Side-chain changes in a nanobody designed against SoxS

The starting design was a nanobody modelled against the SoxS protein of Hyphomicrobiales, with its CDR3 loop lying along the target and a face of its framework resting alongside. Everything said here about structures and binding was computed, and none of it was measured.

The target sequence: MFHSRSCPWCAAWDRDIGPVYGKTPEGRLLTLRRVDADRSTDGGVRLSRPVDVTPTFVIVACGREVGRITGYPGEDHFWGLLGIEIERLRTTLATKC

The starting nanobody: QVQLVESGGGLVQAGGSLRLSCAASGNLRNILTVGWYRQTPGSQRELVATIDYTDNSFAGNTNYVDSVKGRFTISGDNAKNTVYLQMSSLKPEDTAVYYCNLQQDDKRRGVARIYWGQGTQVTVSS

A model of the two together, with the target as the first chain:
Amino acid sequence: MFHSRSCPWCAAWDRDIGPVYGKTPEGRLLTLRRVDADRSTDGGVRLSRPVDVTPTFVIVACGREVGRITGYPGEDHFWGLLGIEIERLRTTLATKC
Amino acid sequence: QVQLVESGGGLVQAGGSLRLSCAASGNLRNILTVGWYRQTPGSQRELVATIDYTDNSFAGNTNYVDSVKGRFTISGDNAKNTVYLQMSSLKPEDTAVYYCNLQQDDKRRGVARIYWGQGTQVTVSS
């Protein structure tokens, strides 16, 4: 999760999803790592394109971006998009580096 | 959509002063915050100072990194859409490229947009 200092939507995600994320099947499959977008352009990840908005959720396999969720308009929208990305990436996420 | 132009950098002796300017232009609606960051080669960008945009002005909270407290002052001029960093009692450790940063709320997309200037070099000689 790329975040920035004054991002109200990042704060909304932290309030709504943050406390429960690690307890979900999705959160156990995709461990959250936070990146300060004000300090780092790529968080040590080979990005497919720059991160210029927050929150941006980059899905990483083998040090590379394999998927992206941009923005946080709400809980149901986030979980829906994450579920779609996990299903799309099922084989990629199972591949050993 | 938003352009940031920094100016006022240069070479100065230790103990000297500089004033950096960040002129903002373009679509300046829904500004969240403006700040100054600095970077030396081989390091991550470091926060220097921020000023929050409240009540349609640069009148919100300010924040400083501890190493510049009492020496640097961030301020804004609403009429010019410009944010300043007044740097006093400069030290060689303050030598860096200084970047202006502006963050803008985009409620339709549920994002904050991040804009950077090109940077201005500040060099403090001993």

Residues are numbered sequentially along each chain, not by an antibody scheme. In CDR3, the binder's Gly110, Ala112 and Ile114 made backbone hydrogen bonds with the target's Tyr72, Thr54 and Asp52, respectively. Its Asp105 and Lys107 met the target's Trp9, while CDR1 lay near the target's Ser6 and Pro8. The framework contacted the target's Arg5, Asp38 and Arg39. Each step mutated the current lead, initially this design, and was compared with it.

The first step, Ile114 to Thr in CDR3, scored below the current lead. The backbone bond to the target's Asp52 survived, and the binder's Arg113 gained a salt bridge to that residue, but contacts with the target's Ser4 and Ser6 were lost elsewhere. A smaller, polar side chain may have filled this site less well.

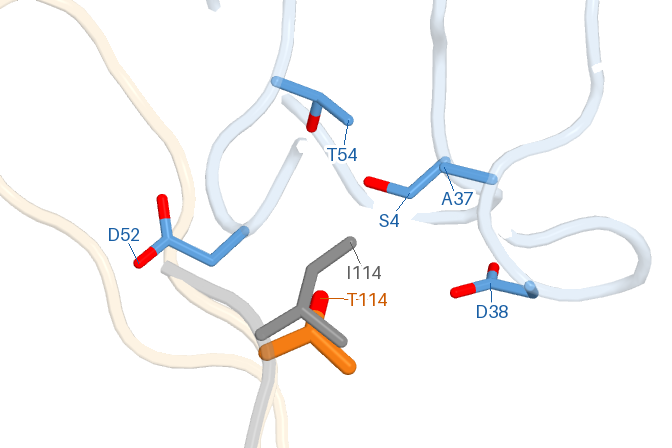
Ile114 to Thr near the target's Ala37, Asp38 and Asp52, with the old side chain gray, the new one orange and target residues blue. Throughout, dashed lines are the polar contacts of just the one model drawn; some don't hold up in repeat predictions, and the text doesn't count them.

Ile114 to Arg was predicted to be neutral. The longer side chain reached the target's Ala37, hydrogen-bonded to the backbone there and at Val51, and formed a salt bridge with Asp38. Burying a charge costs solvation, which may have offset these additions.

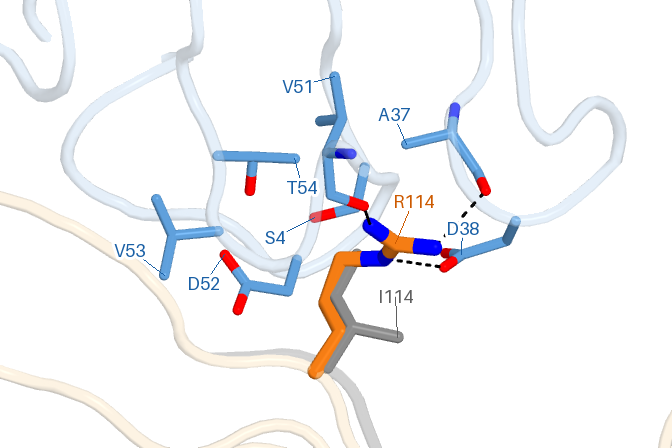
Ile114 to Arg beside the target's Ala37, Asp38 and Val51.

Ala112 to Val, also in CDR3, scored level with the lead. Like alanine, valine lay against the target's Cys7 and kept the backbone bond to Thr54, so the extra bulk fitted without finding a new partner.

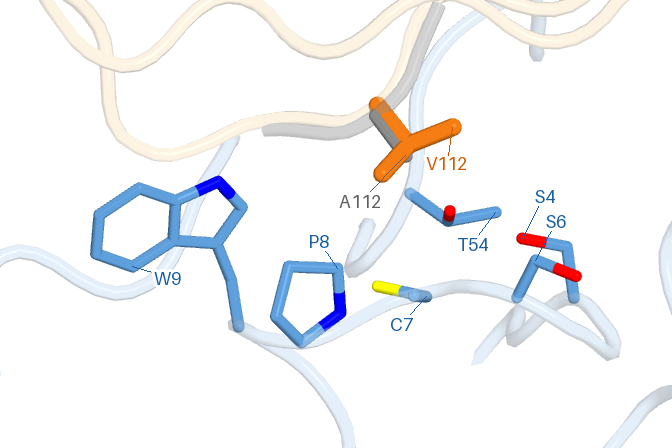
Ala112 to Val beside the target's Cys7 and Thr54.

Ala112 to Met made no appreciable predicted difference. Methionine extended beyond the target's Cys7 to Ser6, but the binder's Leu32 and Thr33 lost their hold on that serine, suggesting an exchange of contacts with little net gain.

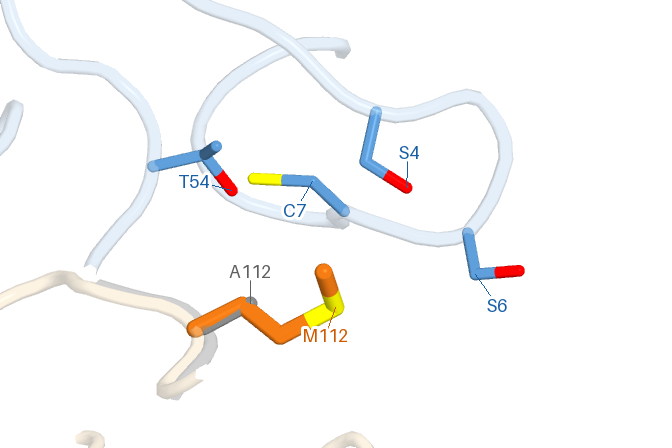
Ala112 to Met beside the target's Ser6 and Cys7.

Arg109 to Lys was predicted to be neutral. Both side chains carry a positive charge, and both only grazed the target's loop around Gly71 and Tyr72 from the edge of CDR3.

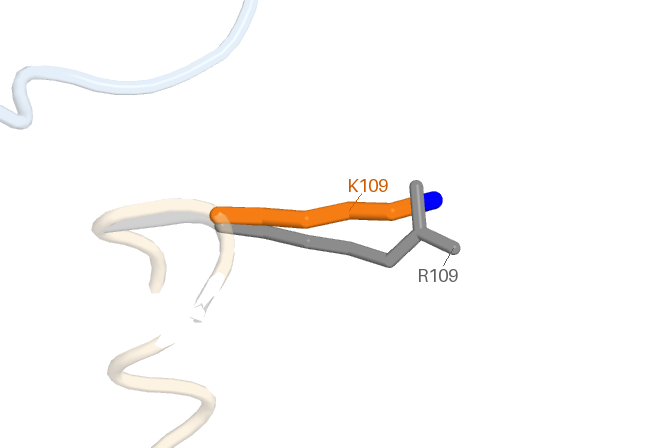
Arg109 to Lys, with no target residue near enough to draw.

The next step combined Gln103 to Leu with Gly110 to Ile, both in CDR3, and scored about the same as the lead. Isoleucine added contact with the target's Trp9, Gly71, Tyr72 and Pro73. Leucine gave up glutamine's hydrogen bonds to the target's Ser4 and Asp38 and leaned on Arg5 instead. A gain and a loss may have cancelled, but the pair did not separate them.

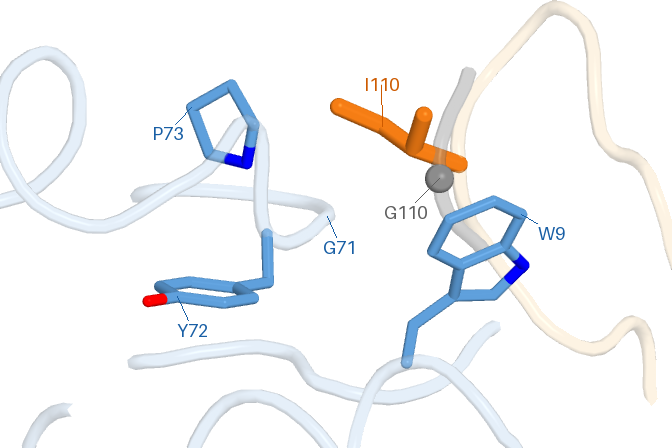
Gly110 to Ile among the target's Trp9, Gly71, Tyr72 and Pro73.

Gly110 to Tyr scored above the lead. Glycine had offered only its backbone bond to the target's Tyr72. Tyrosine kept that bond and set its ring against the target's Trp9, Tyr72 and Pro73. Covering this largely nonpolar patch was the likely source of the predicted gain, and the variant became the current lead.

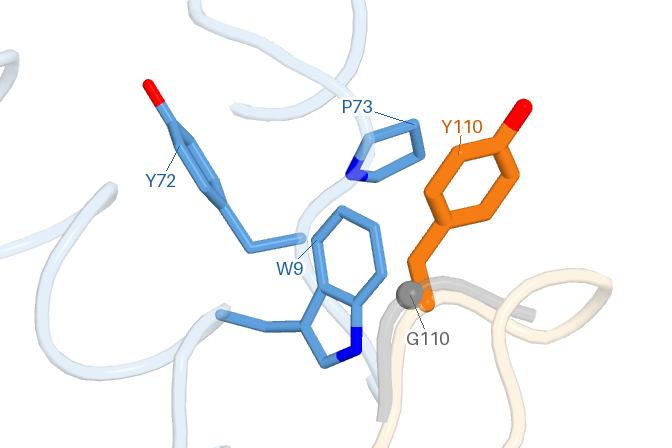
Gly110 to Tyr among the target's Trp9, Tyr72 and Pro73.

Thr50 to Ile in CDR2, together with Arg113 to Asn in CDR3, was predicted to be strongly deleterious. In the lead, threonine had touched and hydrogen-bonded to the target's Arg5, and arginine had rested on the target's Val53. Isoleucine has no hydroxyl and asparagine is much shorter, but the variant could not be placed reliably on the target, so the cause remained unresolved.

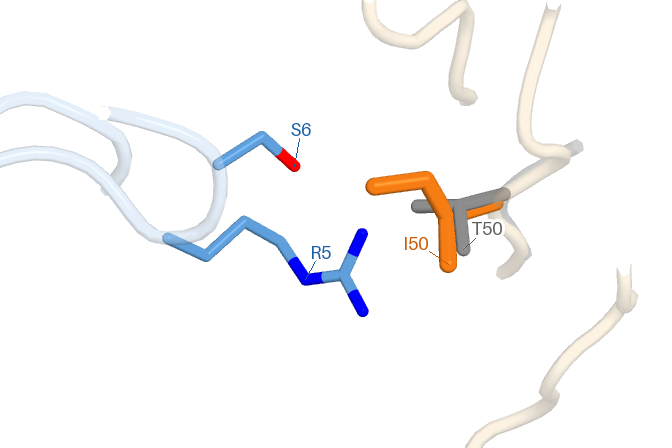
Thr50 to Ile, laid onto the earlier pose, near the target's Arg5 and Ser6.

Lys107 to Phe with Tyr110 to Trp scored on a par with the lead. Phenylalanine met the target's Trp9 as lysine had, and tryptophan covered the same patch as tyrosine. The added aromatic surface found no new partners, and the framework's Arg45 lost contact with the target's Arg39.

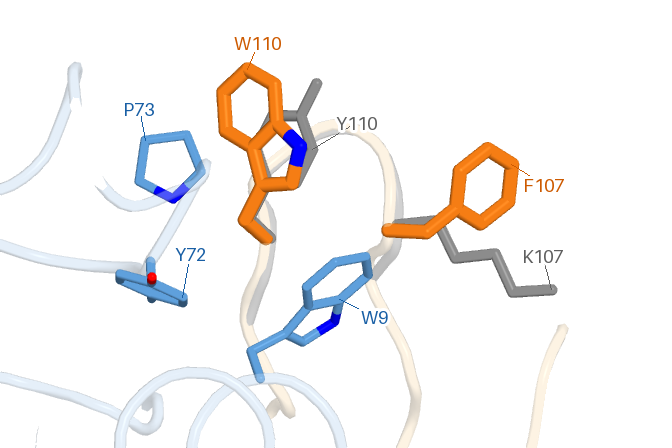
Lys107 to Phe and Tyr110 to Trp near the target's Trp9, Tyr72 and Pro73.

Tyr110 to Phe was predicted to be neutral. The ring still met the target's Trp9, Tyr72 and Pro73, implying that tyrosine's hydroxyl contributed little.

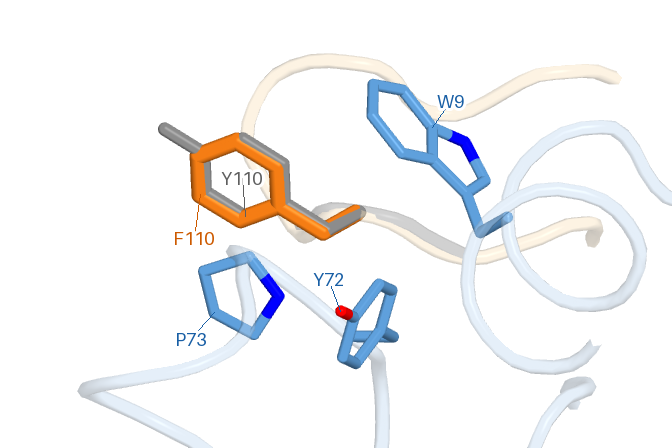
Tyr110 to Phe among the target's Trp9, Tyr72 and Pro73.

Gln103 to Glu with Ala112 to Thr left the prediction essentially unchanged. Glutamate formed a salt bridge with the target's Arg5, but it also put a negative charge beside the target's Asp38, where glutamine had made a hydrogen bond. Attraction and repulsion may have balanced. Threonine simply kept alanine's contacts with the target's Cys7 and Thr54.

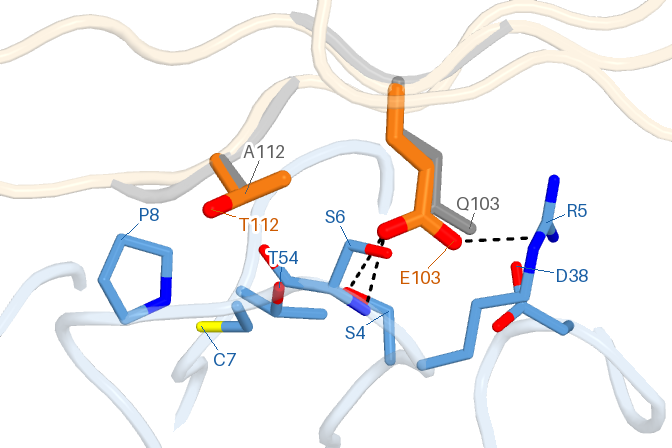
Gln103 to Glu and Ala112 to Thr near the target's Arg5, Cys7, Asp38 and Thr54.

Tyr110 to Met scored level with the lead. Its flexible, nonpolar chain reached the same Trp9, Tyr72 and Pro73 on the target, suggesting that coverage mattered more than aromaticity.

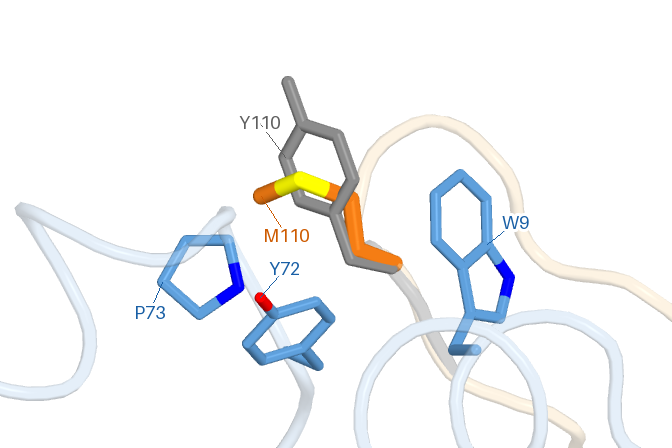
Tyr110 to Met among the target's Trp9, Tyr72 and Pro73.

Ala112 to Val with Ile114 to Leu was predicted to be beneficial. Valine retained the contacts with the target's Cys7 and Thr54. Leucine kept the backbone bond to the target's Asp52 and, unlike isoleucine, nestled against Ser4, Ala37, Val53 and Thr54. The binder's Arg45 also gained hydrogen bonds to the target's backbone at Ala37 and Asp38. Valine alone had been neutral on the starting design, which pointed to leucine's different branching, though leucine was never tested alone. Both mutations joined Tyr110 in the current lead.

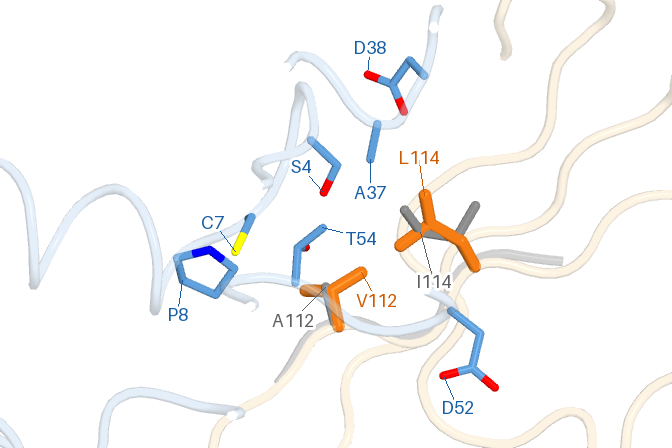
Ala112 to Val and Ile114 to Leu near the target's Ser4, Cys7, Ala37 and Thr54.

Thr50 to Val with Leu114 to Asp scored far below the lead. The nanobody adopted a different pose, with aspartate at the target's Arg49 and Thr70, and valine at its Pro73. Threonine had only brushed the target's Arg5, whereas leucine had been well surrounded. A short, charged side chain near the target's Asp38 and Asp52 plausibly disfavored the old pose, although the mutation at 50 could also have contributed.

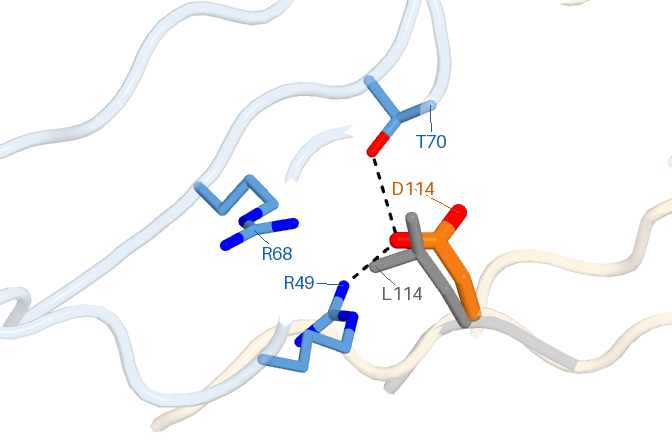
Leu114 to Asp near the target's Arg49 and Thr70, with the old binder laid onto the new pose.

Thr33 to Asp in CDR1, with Asp105 to Leu in CDR3, was predicted to be neutral. The binder's residue 33 went from skimming the target's Ser6 to forming a salt bridge with Arg5. Leucine traded a hydrogen bond to the target's Trp9 for nonpolar contact with Pro8 and Trp9. The binder's Val111 also lost its backbone bond to Trp9, perhaps offsetting the gains.

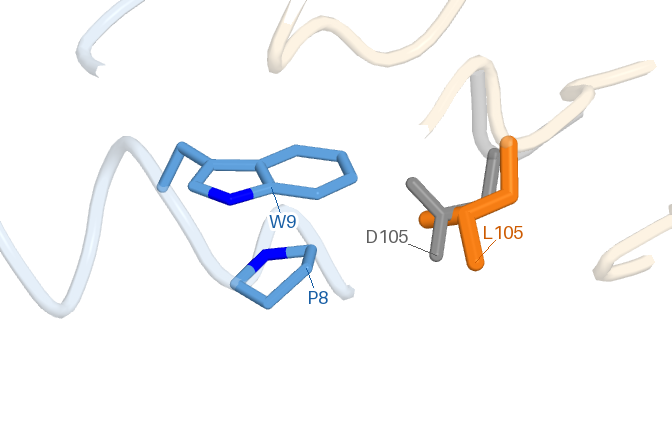
Asp105 to Leu beside the target's Pro8 and Trp9.

Gln103 to Met with Asp105 to Leu scored about even with the lead. Leucine again met the target's Pro8 and Trp9, while methionine lay against Arg5 and Asp38 without glutamine's hydrogen bond. The binder's Leu114 lost contact with the target's Val53 and Thr54, so the packing was apparently redistributed with no net benefit.

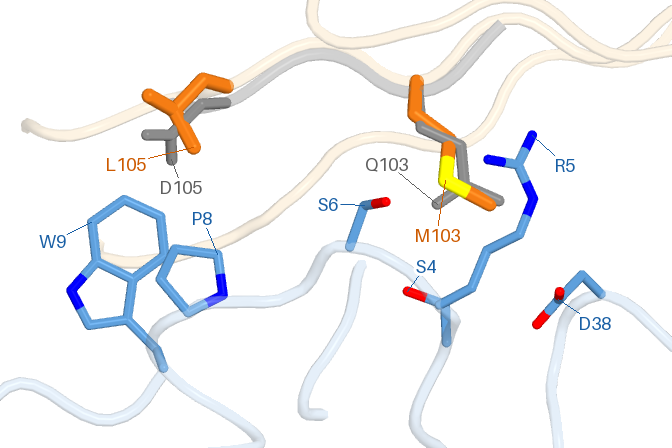
Gln103 to Met and Asp105 to Leu near the target's Arg5, Pro8, Trp9 and Asp38.

Asp105 to Ser had no appreciable predicted effect. Serine made only a glancing contact with the target's Trp9, and the backbone bond from the binder's Val111 to Trp9 disappeared too, while the binder's Val112 picked up contact with that ring. Neither hydrogen bond seemed essential.

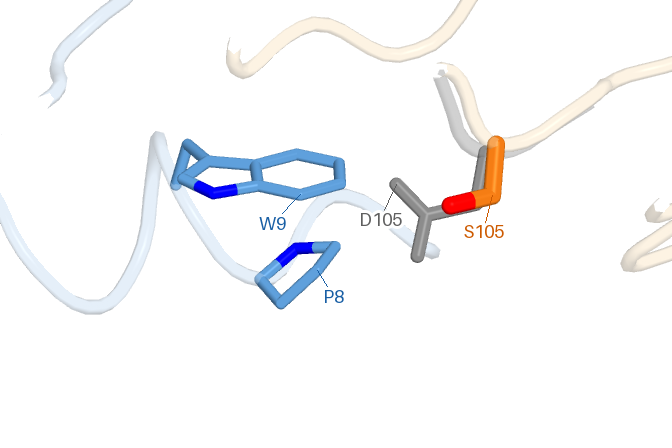
Asp105 to Ser beside the target's Pro8 and Trp9.

Val111 to Pro, in CDR3, was predicted to be strongly deleterious. Proline still touched the target's Val53, but the backbone bond to Trp9 was lost, as was the binder's Lys107 contact with that ring. Neutral variants had also lost this bond, so it was an insufficient explanation. More likely, proline's rigid ring disturbed the stretch of backbone that paired with the target on either side.

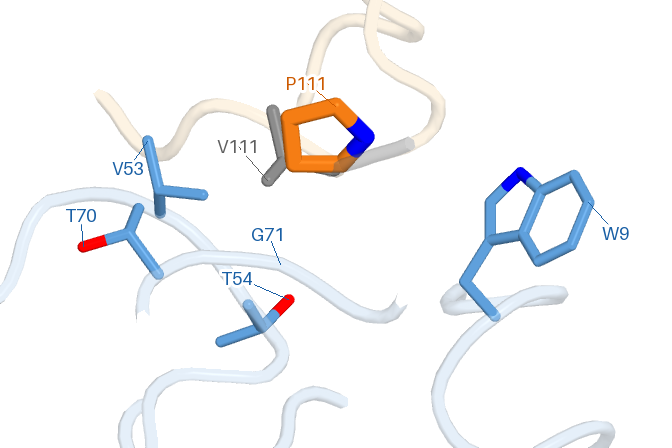
Val111 to Pro near the target's Trp9, Val53 and Thr54.

Tyr110 to His scored level with the lead. The smaller, more polar ring preserved contact with the target's Trp9, Tyr72 and Pro73, along with the backbone bond to Tyr72.

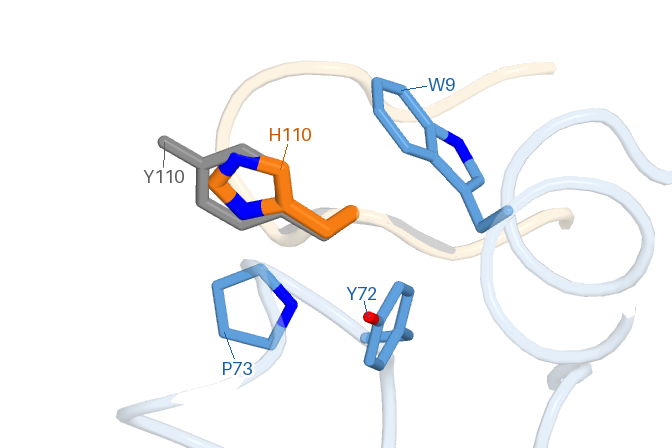
Tyr110 to His among the target's Trp9, Tyr72 and Pro73.

The best design overall thus carried Gly110 to Tyr, Ala112 to Val and Ile114 to Leu. It scored far above the start, and its interface was predicted with confidence.

Its sequence: QVQLVESGGGLVQAGGSLRLSCAASGNLRNILTVGWYRQTPGSQRELVATIDYTDNSFAGNTNYVDSVKGRFTISGDNAKNTVYLQMSSLKPEDTAVYYCNLQQDDKRRYVVRLYWGQGTQVTVSS

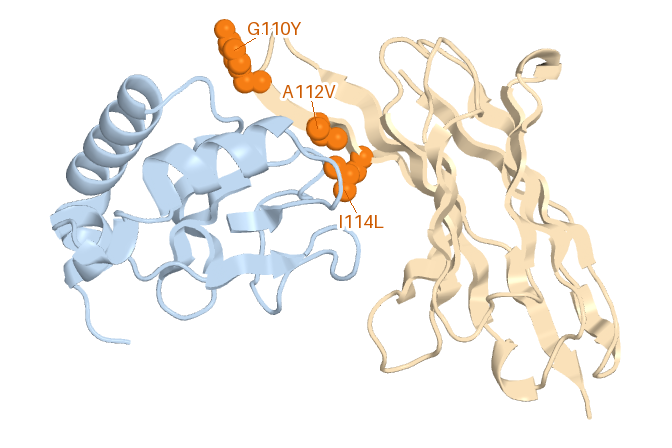
The whole final complex, with the target pale blue, the binder pale orange and side chains that differ from the start as orange spheres.

For this target, the predictions favored a CDR3 whose backbone at 110, 112 and 114 paired with the target's Tyr72, Thr54 and Asp52, supported by framework contacts around the target's Asp38 and Arg39. They favored a sizeable side chain at binder position 110 to cover the target's Trp9, Tyr72 and Pro73, with Tyr, Phe, Met and His about equivalent. At 114 they favored leucine, tested alongside Val112, reaching the target's Ser4, Ala37, Val53 and Thr54. Position 112 accepted several uncharged side chains against the target's Cys7. Positions 103, 105, 107 and 109 tolerated the changes tried, and added salt bridges brought no evident predicted benefit. The predictions argued against proline at 111 and against short polar or acidic residues at 114, and they urged caution at 50 and 113, whose mutations appeared only in pairs that scored far below the lead.